The target is a DUF4926 domain-containing protein from Pseudomonas: MNIFRENDVIRLREEVEASIITGDEIFVPKGTIGTIVLVHGNPDQPSAYEIEFFIPGQNDFALATVDVTCVSKV

Our starting binder is a nanobody, numbered sequentially along its chain: EVQLVESGGRLVRTGGSLRLSCAASGFTFRLIIIGWFRQAPGKEREVVAAINRITGRTWHADFVKGRFTISRDNAKNTVYLQMNSLKPEDTAVYYCAAVGVSRRFTPETAQYWGQGTQVTVSS

Predicted structure:
Amino acid sequence: MNIFRENDVIRLREEVEASIITGDEIFVPKGTIGTIVLVHGNPDQPSAYEIEFFIPGQNDFALATVDVTCVSKV
Amino acid sequence: EVQLVESGGRLVRTGGSLRLSCAASGFTFRLIIIGWFRQAPGKEREVVAAINRITGRTWHADFVKGRFTISRDNAKNTVYLQMNSLKPEDTAVYYCAAVGVSRRFTPETAQYWGQGTQVTVSS
């Protein structure tokens, strides 16, 4: 299992729910590329990642807390 | 503890420009989104612009698009709001605000707030 750090770029293994910064919730599809902005838990054994996604067409970004098993190397 | 201190608000004429600053101090490494709200007399607080401190991604409300630009200087832990083409309806107290682990940047969910800086745009 890969351990990721802040500013690492990842690919989603499954659809996740994320929040656009203005409060609307959206679903981000499997395979979407995101950037890690916070590591939850022990950096050597993370429990989850906070990930930023760019939302095309809306020129917005969204944030989600994603389980470590739901991300992969790009 | 996080502290946010705004500066730069003043009286300007319609069509003028102004830059607001928000200096962050304390445990700033916990902040993810920093940005600006404003509140005009008799109105509710509304989001103006926001920036992700880590990635540099920005968002601007439609009513300021093309006129206001949010930016950051992480070395100084400071976020700026450049305001151009100012209109009387931009008159408000402008608040710097931030969130750490919260995914939402709204008046109801922002975790840290500055004291506000008054911007007044005259005819």

All structures and binding effects here are computed rather than measured, so they may be mistaken.

## Step 1: Ile32Glu + Arg57Asn

The binder's Ile32, in CDR1, rests against target Val37 and Leu63, while its Arg57, in CDR2, lies across target Glu52, Phe54 and Phe61. As a result of these mutations, much predicted affinity is lost. No reliable binding pose emerges. Putting a charge against hydrophobic side chains is a plausible cause, though either mutation could be responsible. The starting design remains the incumbent, our best so far.

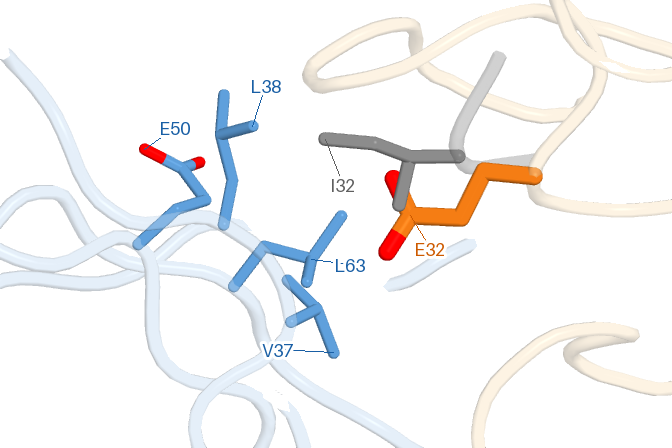
Ile32Glu beside target Val37, Leu38, Glu50 and Leu63, with the old side chain gray, the new one orange and target residues blue. Here and below, any dashes link polar atoms that lie close in one sampled model; only those that persist from model to model count as bonds in the text.

## Step 2: Ile54His + Thr55Lys + Arg57Met

Alongside the binder's Arg57, Ile54 touches target Val37, and Thr55 meets target Thr35 and hydrogen-bonds to Glu52. For this variant, predicted affinity declines sharply. The binder cannot be placed with confidence, perhaps because so much of CDR2's contact surface changes at once.

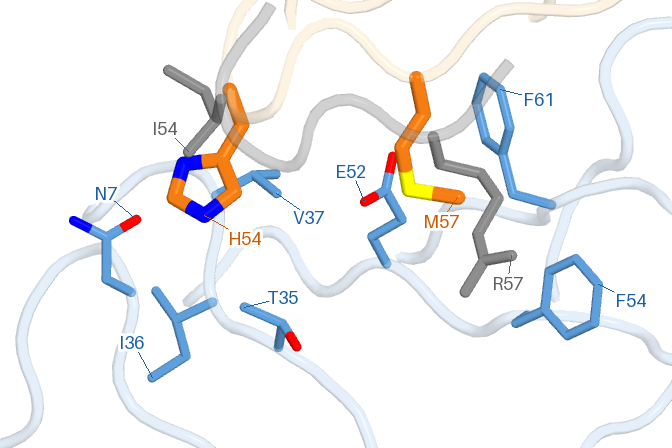
Arg57Met and Ile54His with target Thr35, Val37, Glu52, Phe54 and Phe61.

## Step 3: Ile54Gly

Here we simply remove the side chain that touches target Val37. If we introduce Ile54Gly, what we see is far looser predicted binding, with no dependable pose. Glycine gives up hydrophobic contact and frees the backbone, and either effect could unsettle the loop.

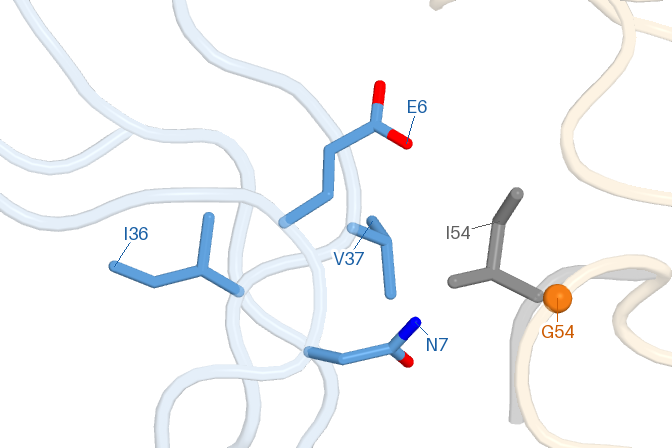
Ile54Gly, laid onto the earlier design's pose, near target Glu6, Asn7, Ile36 and Val37.

## Step 4: Arg57Lys + Thr58Arg + Phe105Trp

The binder's Arg57 covers target Glu52, Phe54 and Phe61, and its Thr58 grazes that same Phe61. In CDR3, Phe105 leans on target Ile21 and shares a backbone hydrogen bond with it. These mutations cost a great deal of predicted affinity. With no trustworthy complex to inspect, we cannot assign blame, but keeping the charge at 57 and an aromatic ring at 105 is not enough here.

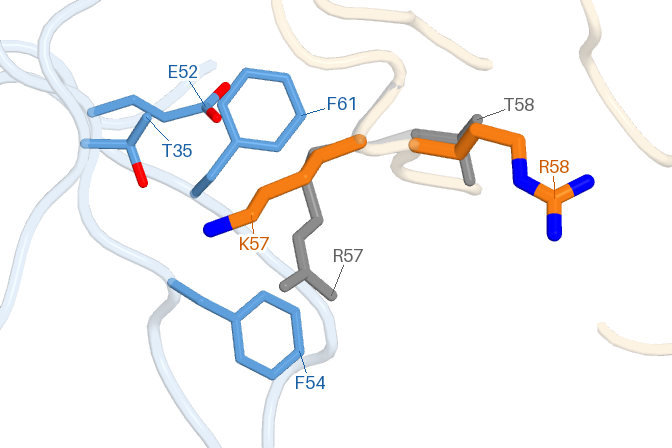
Arg57Lys and Thr58Arg with target Thr35, Glu52, Phe54 and Phe61.

## Step 5: Arg57Leu + Arg103Ala

We change the binder's Arg57, over the target's phenylalanines, along with its Arg103, which only brushes target Leu63. For this variant, computed affinity declines steeply, and the pose is unresolved. Leucine may lack arginine's reach, or its charge near target Glu52, although the pair does not isolate that effect.

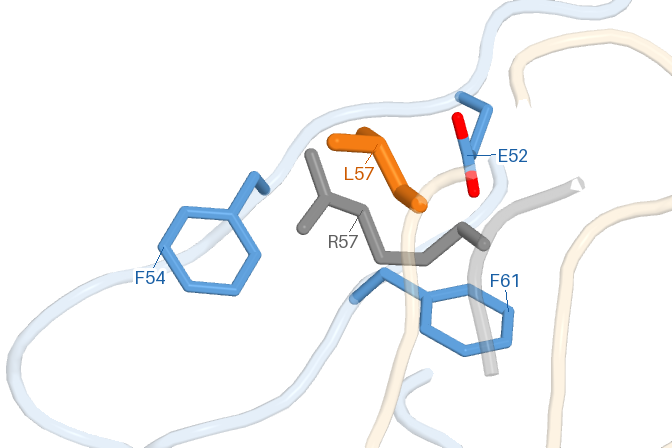
Arg57Leu with target Glu52, Phe54 and Phe61.

## Step 6: Ser102Asn + Thr106Val

In CDR3, Ser102 has no lasting contact, and Thr106 skims target Thr22 and Gly23. If we introduce this pair, we see essentially steady predicted binding. Asn102 hydrogen-bonds to target Thr65 and Val106 settles against target Thr22, but these contacts may only repay the cost of displacing water. We keep the incumbent.

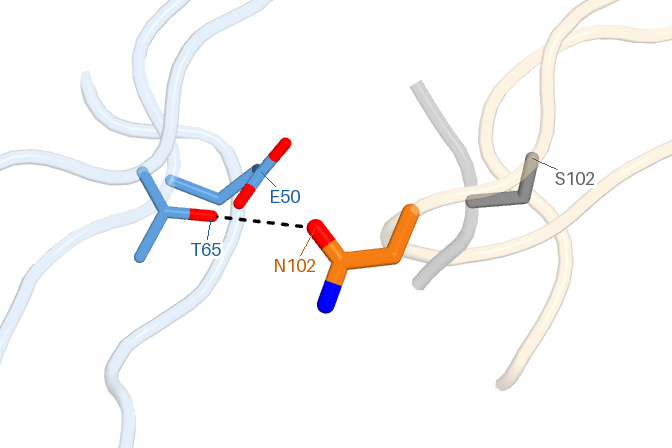
Ser102Asn with target Glu50 and Thr65.

## Step 7: Thr55Ser + Arg57Leu + Arg104His

The binder's Thr55 and Arg57 both meet target Glu52. Its Arg104 forms a salt bridge with target Glu25 and a hydrogen bond to the Gly23 backbone. As a result of these mutations, predicted affinity falls heavily, and no convincing pose remains. Every variant replacing Arg57 has fared badly, which suggests it matters, though it has never changed alone.

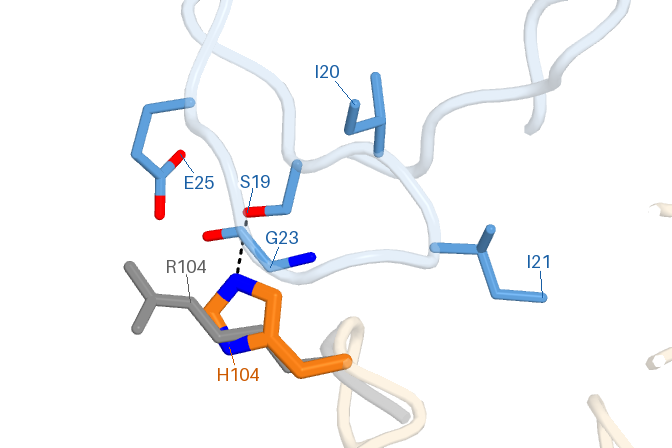
Arg104His with target Ser19, Ile21, Gly23 and Glu25.

## Step 8: Ile32Ser + Arg103Tyr + Thr106Asn

The binder's Ile32 sits against target Val37 and Leu63, whereas its Arg103 and Thr106 make only glancing contacts. For this variant, modelled affinity declines greatly. The binder's placement is uncertain, but a small polar serine seems a poor substitute for isoleucine on this hydrophobic patch.

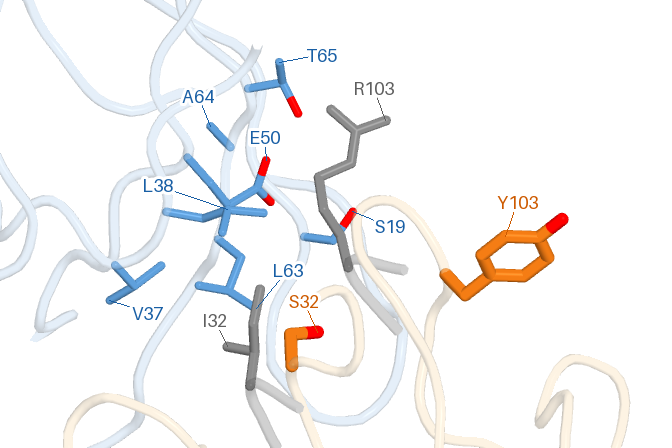
Ile32Ser and Arg103Tyr with target Val37, Leu38, Glu50 and Leu63.

## Step 9: Arg104Asn

Now the binder's Arg104, bonded to target Gly23 and Glu25, changes alone. If we introduce asparagine, predicted binding stays about the same. Asn104 still touches target Gly23 but loses both the hydrogen bond and the salt bridge, so those bonds probably contribute little. The starting design is still the incumbent.

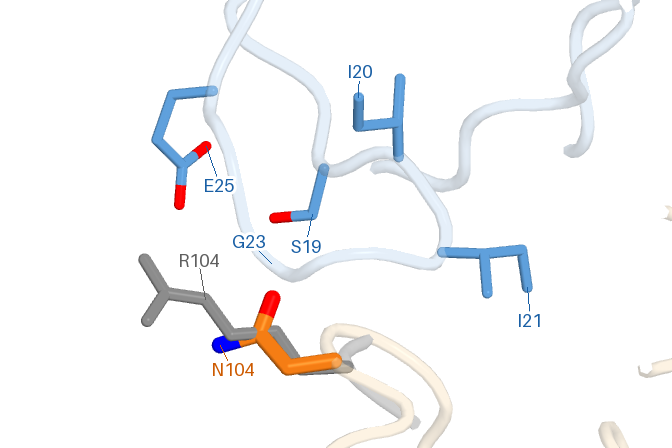
Arg104Asn with target Ser19, Ile21, Gly23 and Glu25.

## Step 10: Asn52Arg

The binder's Asn52 hydrogen-bonds to the target's Glu52 and lies against its Phe61. As a result of Asn52Arg, much predicted affinity is lost, and no clear pose survives. Arginine might seem a natural partner for glutamate, but there is probably too little room for it.

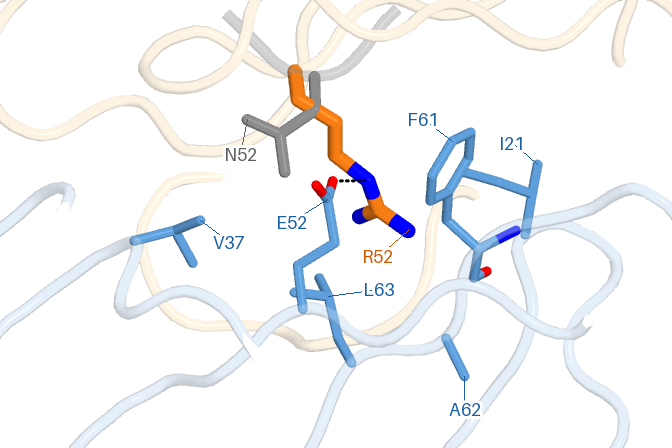
Asn52Arg with target Glu52, Phe61 and Leu63.

## Step 11: Asn52Ala + Arg104Lys

We return to the binder's Asn52, beside target Glu52 and Phe61, and its Arg104, beside target Gly23 and Glu25. For this variant, predicted affinity improves, and it becomes the incumbent.

Ala52 gives up the hydrogen bond but stays against target Phe61. Lys104 keeps arginine's bonds and also touches target Ser19. Elsewhere, binder Arg53 gains a salt bridge to target Glu6, while binder Ile32 and Arg57 leave target Val37 and Glu52, respectively. A smaller residue at 52 may let CDR2 seat better, though we cannot separate the mutations.

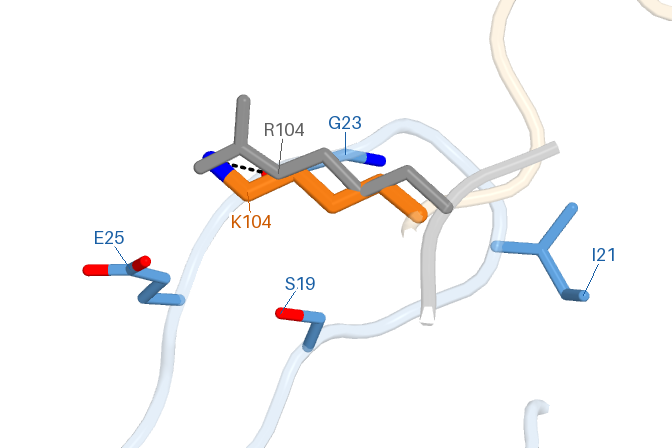
Arg104Lys with target Ser19, Ile21, Gly23 and Glu25.

## Step 12: Val99Leu + Thr109Gln + Gln111Leu

None of these CDR3 residues holds a steady contact with the target. If we introduce all three mutations, we see tighter predicted binding, and we carry them forward. Leu99 just reaches target Leu63, and the others still make no lasting contact, so the contacts do not explain the gain.

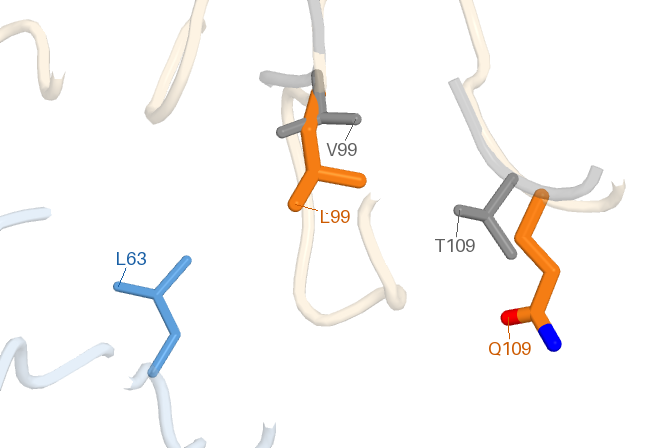
Val99Leu and Thr109Gln with target Leu63.

## Step 13: Trp59Gln + Arg103Leu + Phe105Glu

The binder's Trp59 lies against target Ile21, Thr22 and Asp60, hydrogen-bonding to the last. Its Arg103 now has no stable partner, and its Phe105 only grazes target Ile21. As a result of these mutations, predicted affinity is gained, giving us a new incumbent.

The pose shifts. Gln59 meets target Phe54, Asn59 and Phe61, with a hydrogen bond to that asparagine. Leu103 finds target Leu38, while Glu105 makes no steady contact. Binder Arg30 pairs with target Glu6, and framework Phe37 reaches target Ile21, although some contacts go, including binder Ile33 with target Leu63. The benefit may come from this reseating as a whole.

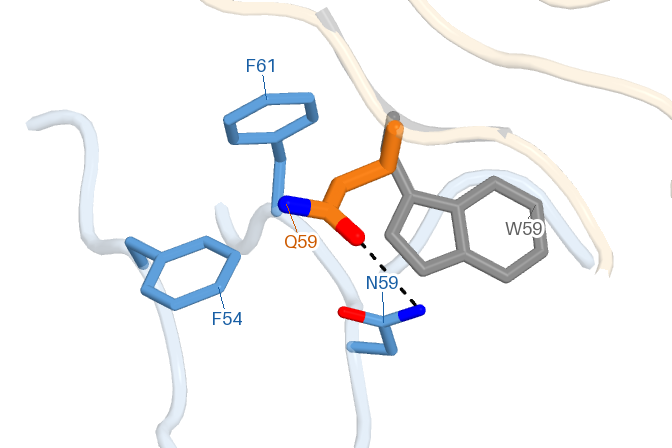
Trp59Gln with target Phe54, Asn59 and Phe61, the old binder laid onto the new pose.

## Step 14: Ile33Trp + Gln59Met

The binder's Ile33 nestles among target Ile21, Phe61 and Ala62, and its Gln59 spans target Phe54, Asn59 and Phe61. For this variant, predicted affinity declines sharply. Trp33 trades target Ala62 for Leu63, and Met59 keeps only target Phe61, without the hydrogen bond. Binder Leu99 also leaves target Ser19 and Ile20, suggesting that the bulky indole may push neighbouring surfaces apart.

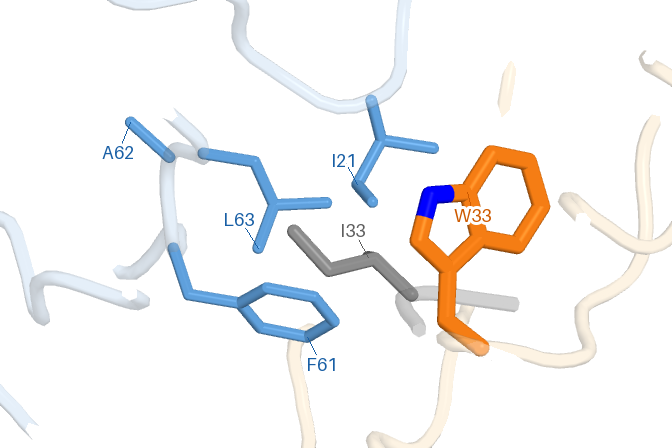
Ile33Trp with target Ile21, Phe61, Ala62 and Leu63.

## Step 15: Ile32Arg + Ala52Thr

In the incumbent, Ile32 touches target Val37 and Leu63, and Ala52 touches target Glu52 and Phe61. If we introduce this pair, we see much looser predicted binding. Arg32 bonds to target Glu6 and the Val37 backbone, and Thr52 hydrogen-bonds to target Glu52. But Arg32 misses target Leu63, and binder Arg30 loses its own bridge to Glu6. The new salt bridge probably just replaces an existing one, at the expense of hydrophobic fit.

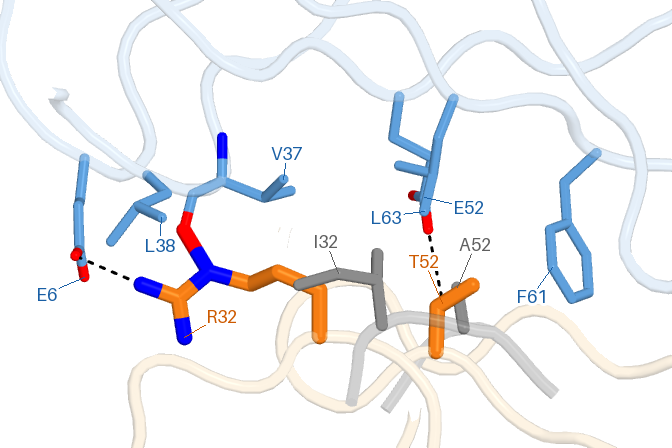
Ile32Arg and Ala52Thr with target Glu6, Val37, Glu52, Phe61 and Leu63.

## Step 16: Thr55Tyr + Leu99Tyr + Gln109Leu

The binder's Thr55 meets target Thr35 and Glu52. By now, its Leu99 contacts target Ser19, Ile20 and Leu63, and its Gln109 hydrogen-bonds to target Ser19, Glu50 and the Leu63 backbone. As a result of these mutations, predicted affinity is lost. Tyr55 finds no steady partner, Tyr99 adds a hydrogen bond to the target's Ile20 backbone, and Leu109 merely rests on target Leu63. Losing glutamine's polar network is a likely cost.

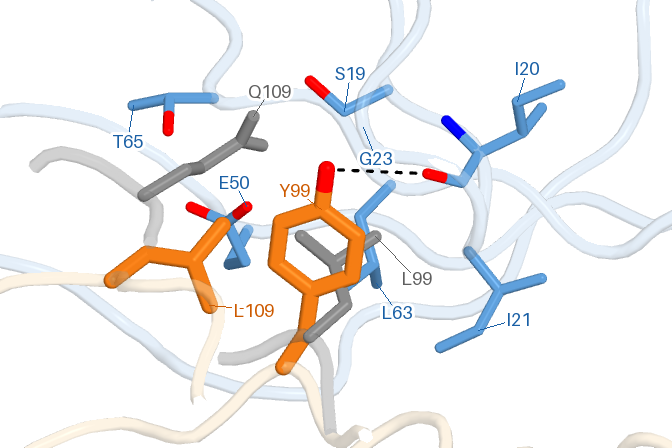
Leu99Tyr and Gln109Leu with target Ser19, Ile20, Glu50 and Leu63.

## Step 17: Ile54Arg + Gln59Trp + Gln109Ser

The binder's Ile54 touches target Val37, its Gln59 bonds to target Asn59, and its Gln109 holds the network we just saw. For this variant, computed affinity declines. Arg54 keeps target Val37 and adds a salt bridge to Glu6, but Trp59 retains only target Phe61, and Ser109 scarcely reaches target Ser19. The glutamines' lost contacts probably outweigh the new charge pair.

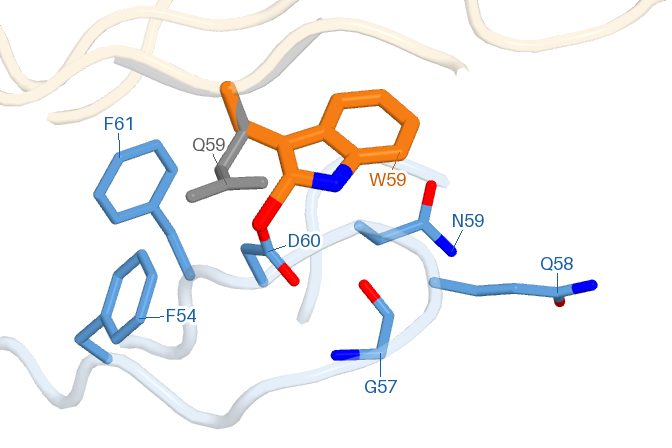
Gln59Trp with target Phe54, Asn59, Asp60 and Phe61.

## Step 18: Thr55Arg

The binder's Thr55 sits against target Thr35 and hydrogen-bonds to Glu52. If we introduce arginine, we see tighter predicted binding, and this becomes the incumbent.

Arg55 itself has no persistent contact. Instead, binder Arg30 bonds to the target's Val37 backbone, binder Arg53 touches that valine, and binder Ile32 reaches target Glu52, while binder Val101 leaves target His40. The loops may settle better, or the positive charge may suit this acidic target at a distance.

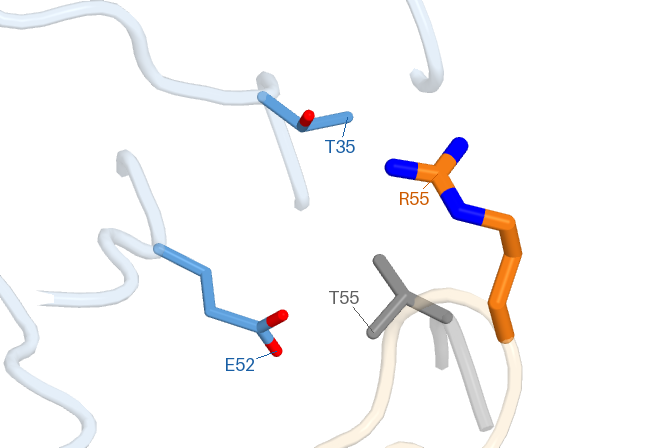
Thr55Arg with target Thr35 and Glu52.

## Step 19: Ser102Asn

The binder's Ser102 now lightly brushes target Leu38 and His40. As a result of Ser102Asn, predicted affinity is neither clearly gained nor lost, so the incumbent stays. Asn102 has no stable partner, and binder Leu103 and Pro107 lose contacts, suggesting that this stretch of CDR3 contributes little.

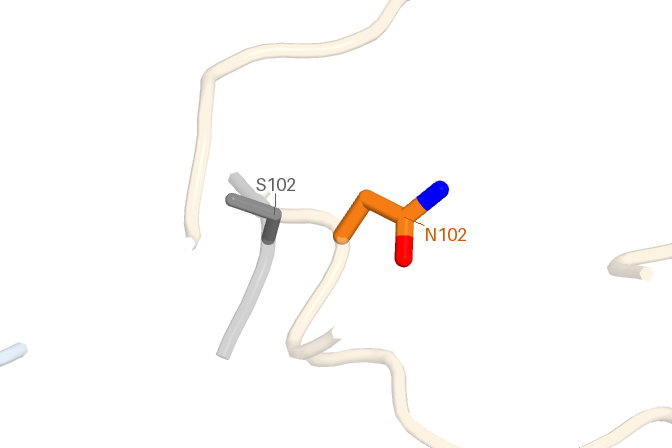
Ser102Asn, with no target residue close enough to be drawn.

## What this target wants

The best design comes from step 18 and is predicted to bind far better than the start: EVQLVESGGRLVRTGGSLRLSCAASGFTFRLIIIGWFRQAPGKEREVVAAIARIRGRTQHADFVKGRFTISRDNAKNTVYLQMNSLKPEDTAVYYCAALGVSLKETPEQALYWGQGTQVTVSS

It carries Asn52Ala + Thr55Arg + Trp59Gln + Val99Leu + Arg103Leu + Arg104Lys + Phe105Glu + Thr109Gln + Gln111Leu.

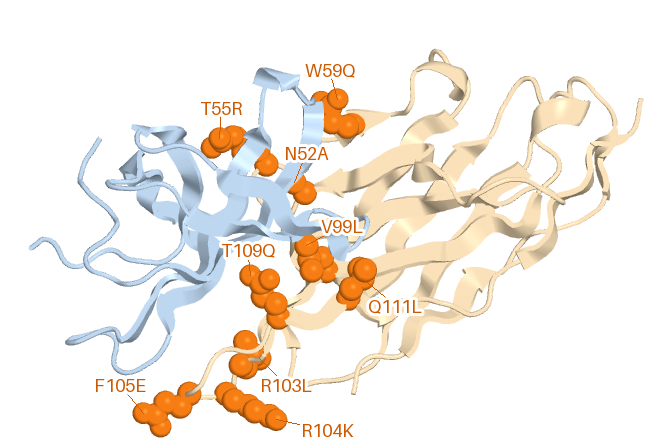
The final complex, with the target pale blue, the binder pale orange and side chains that differ from the start as orange spheres.

The predictions favor medium-sized aliphatic side chains over the target's hydrophobic face. The binder's Ile32 and Ile54 cover target Val37, its Ile33 meets target Ile21 and Phe61, and its Leu99 lies against target Ile20 and Leu63. Beside target Phe61, they favor a small alanine at binder position 52 and a long arginine at 57.

Among the binder's polar residues, they favor Gln59 near target Phe54 and Asn59, Gln109 bonding to target Ser19, Glu50 and the Leu63 backbone, and Arg30 pairing with target Glu6. Arginine at 55 is the only gain shown by a lone mutation, and it appears to act indirectly.

They disfavor glycine at binder position 54 and arginine at 52. Less certainly, because those mutations came in groups, they disfavor polar or charged residues at 32, tryptophan at 33, and replacing Arg57, Gln59 or Gln109. An added hydrogen bond or salt bridge is no guarantee of tighter predicted binding, especially when the surrounding fit suffers.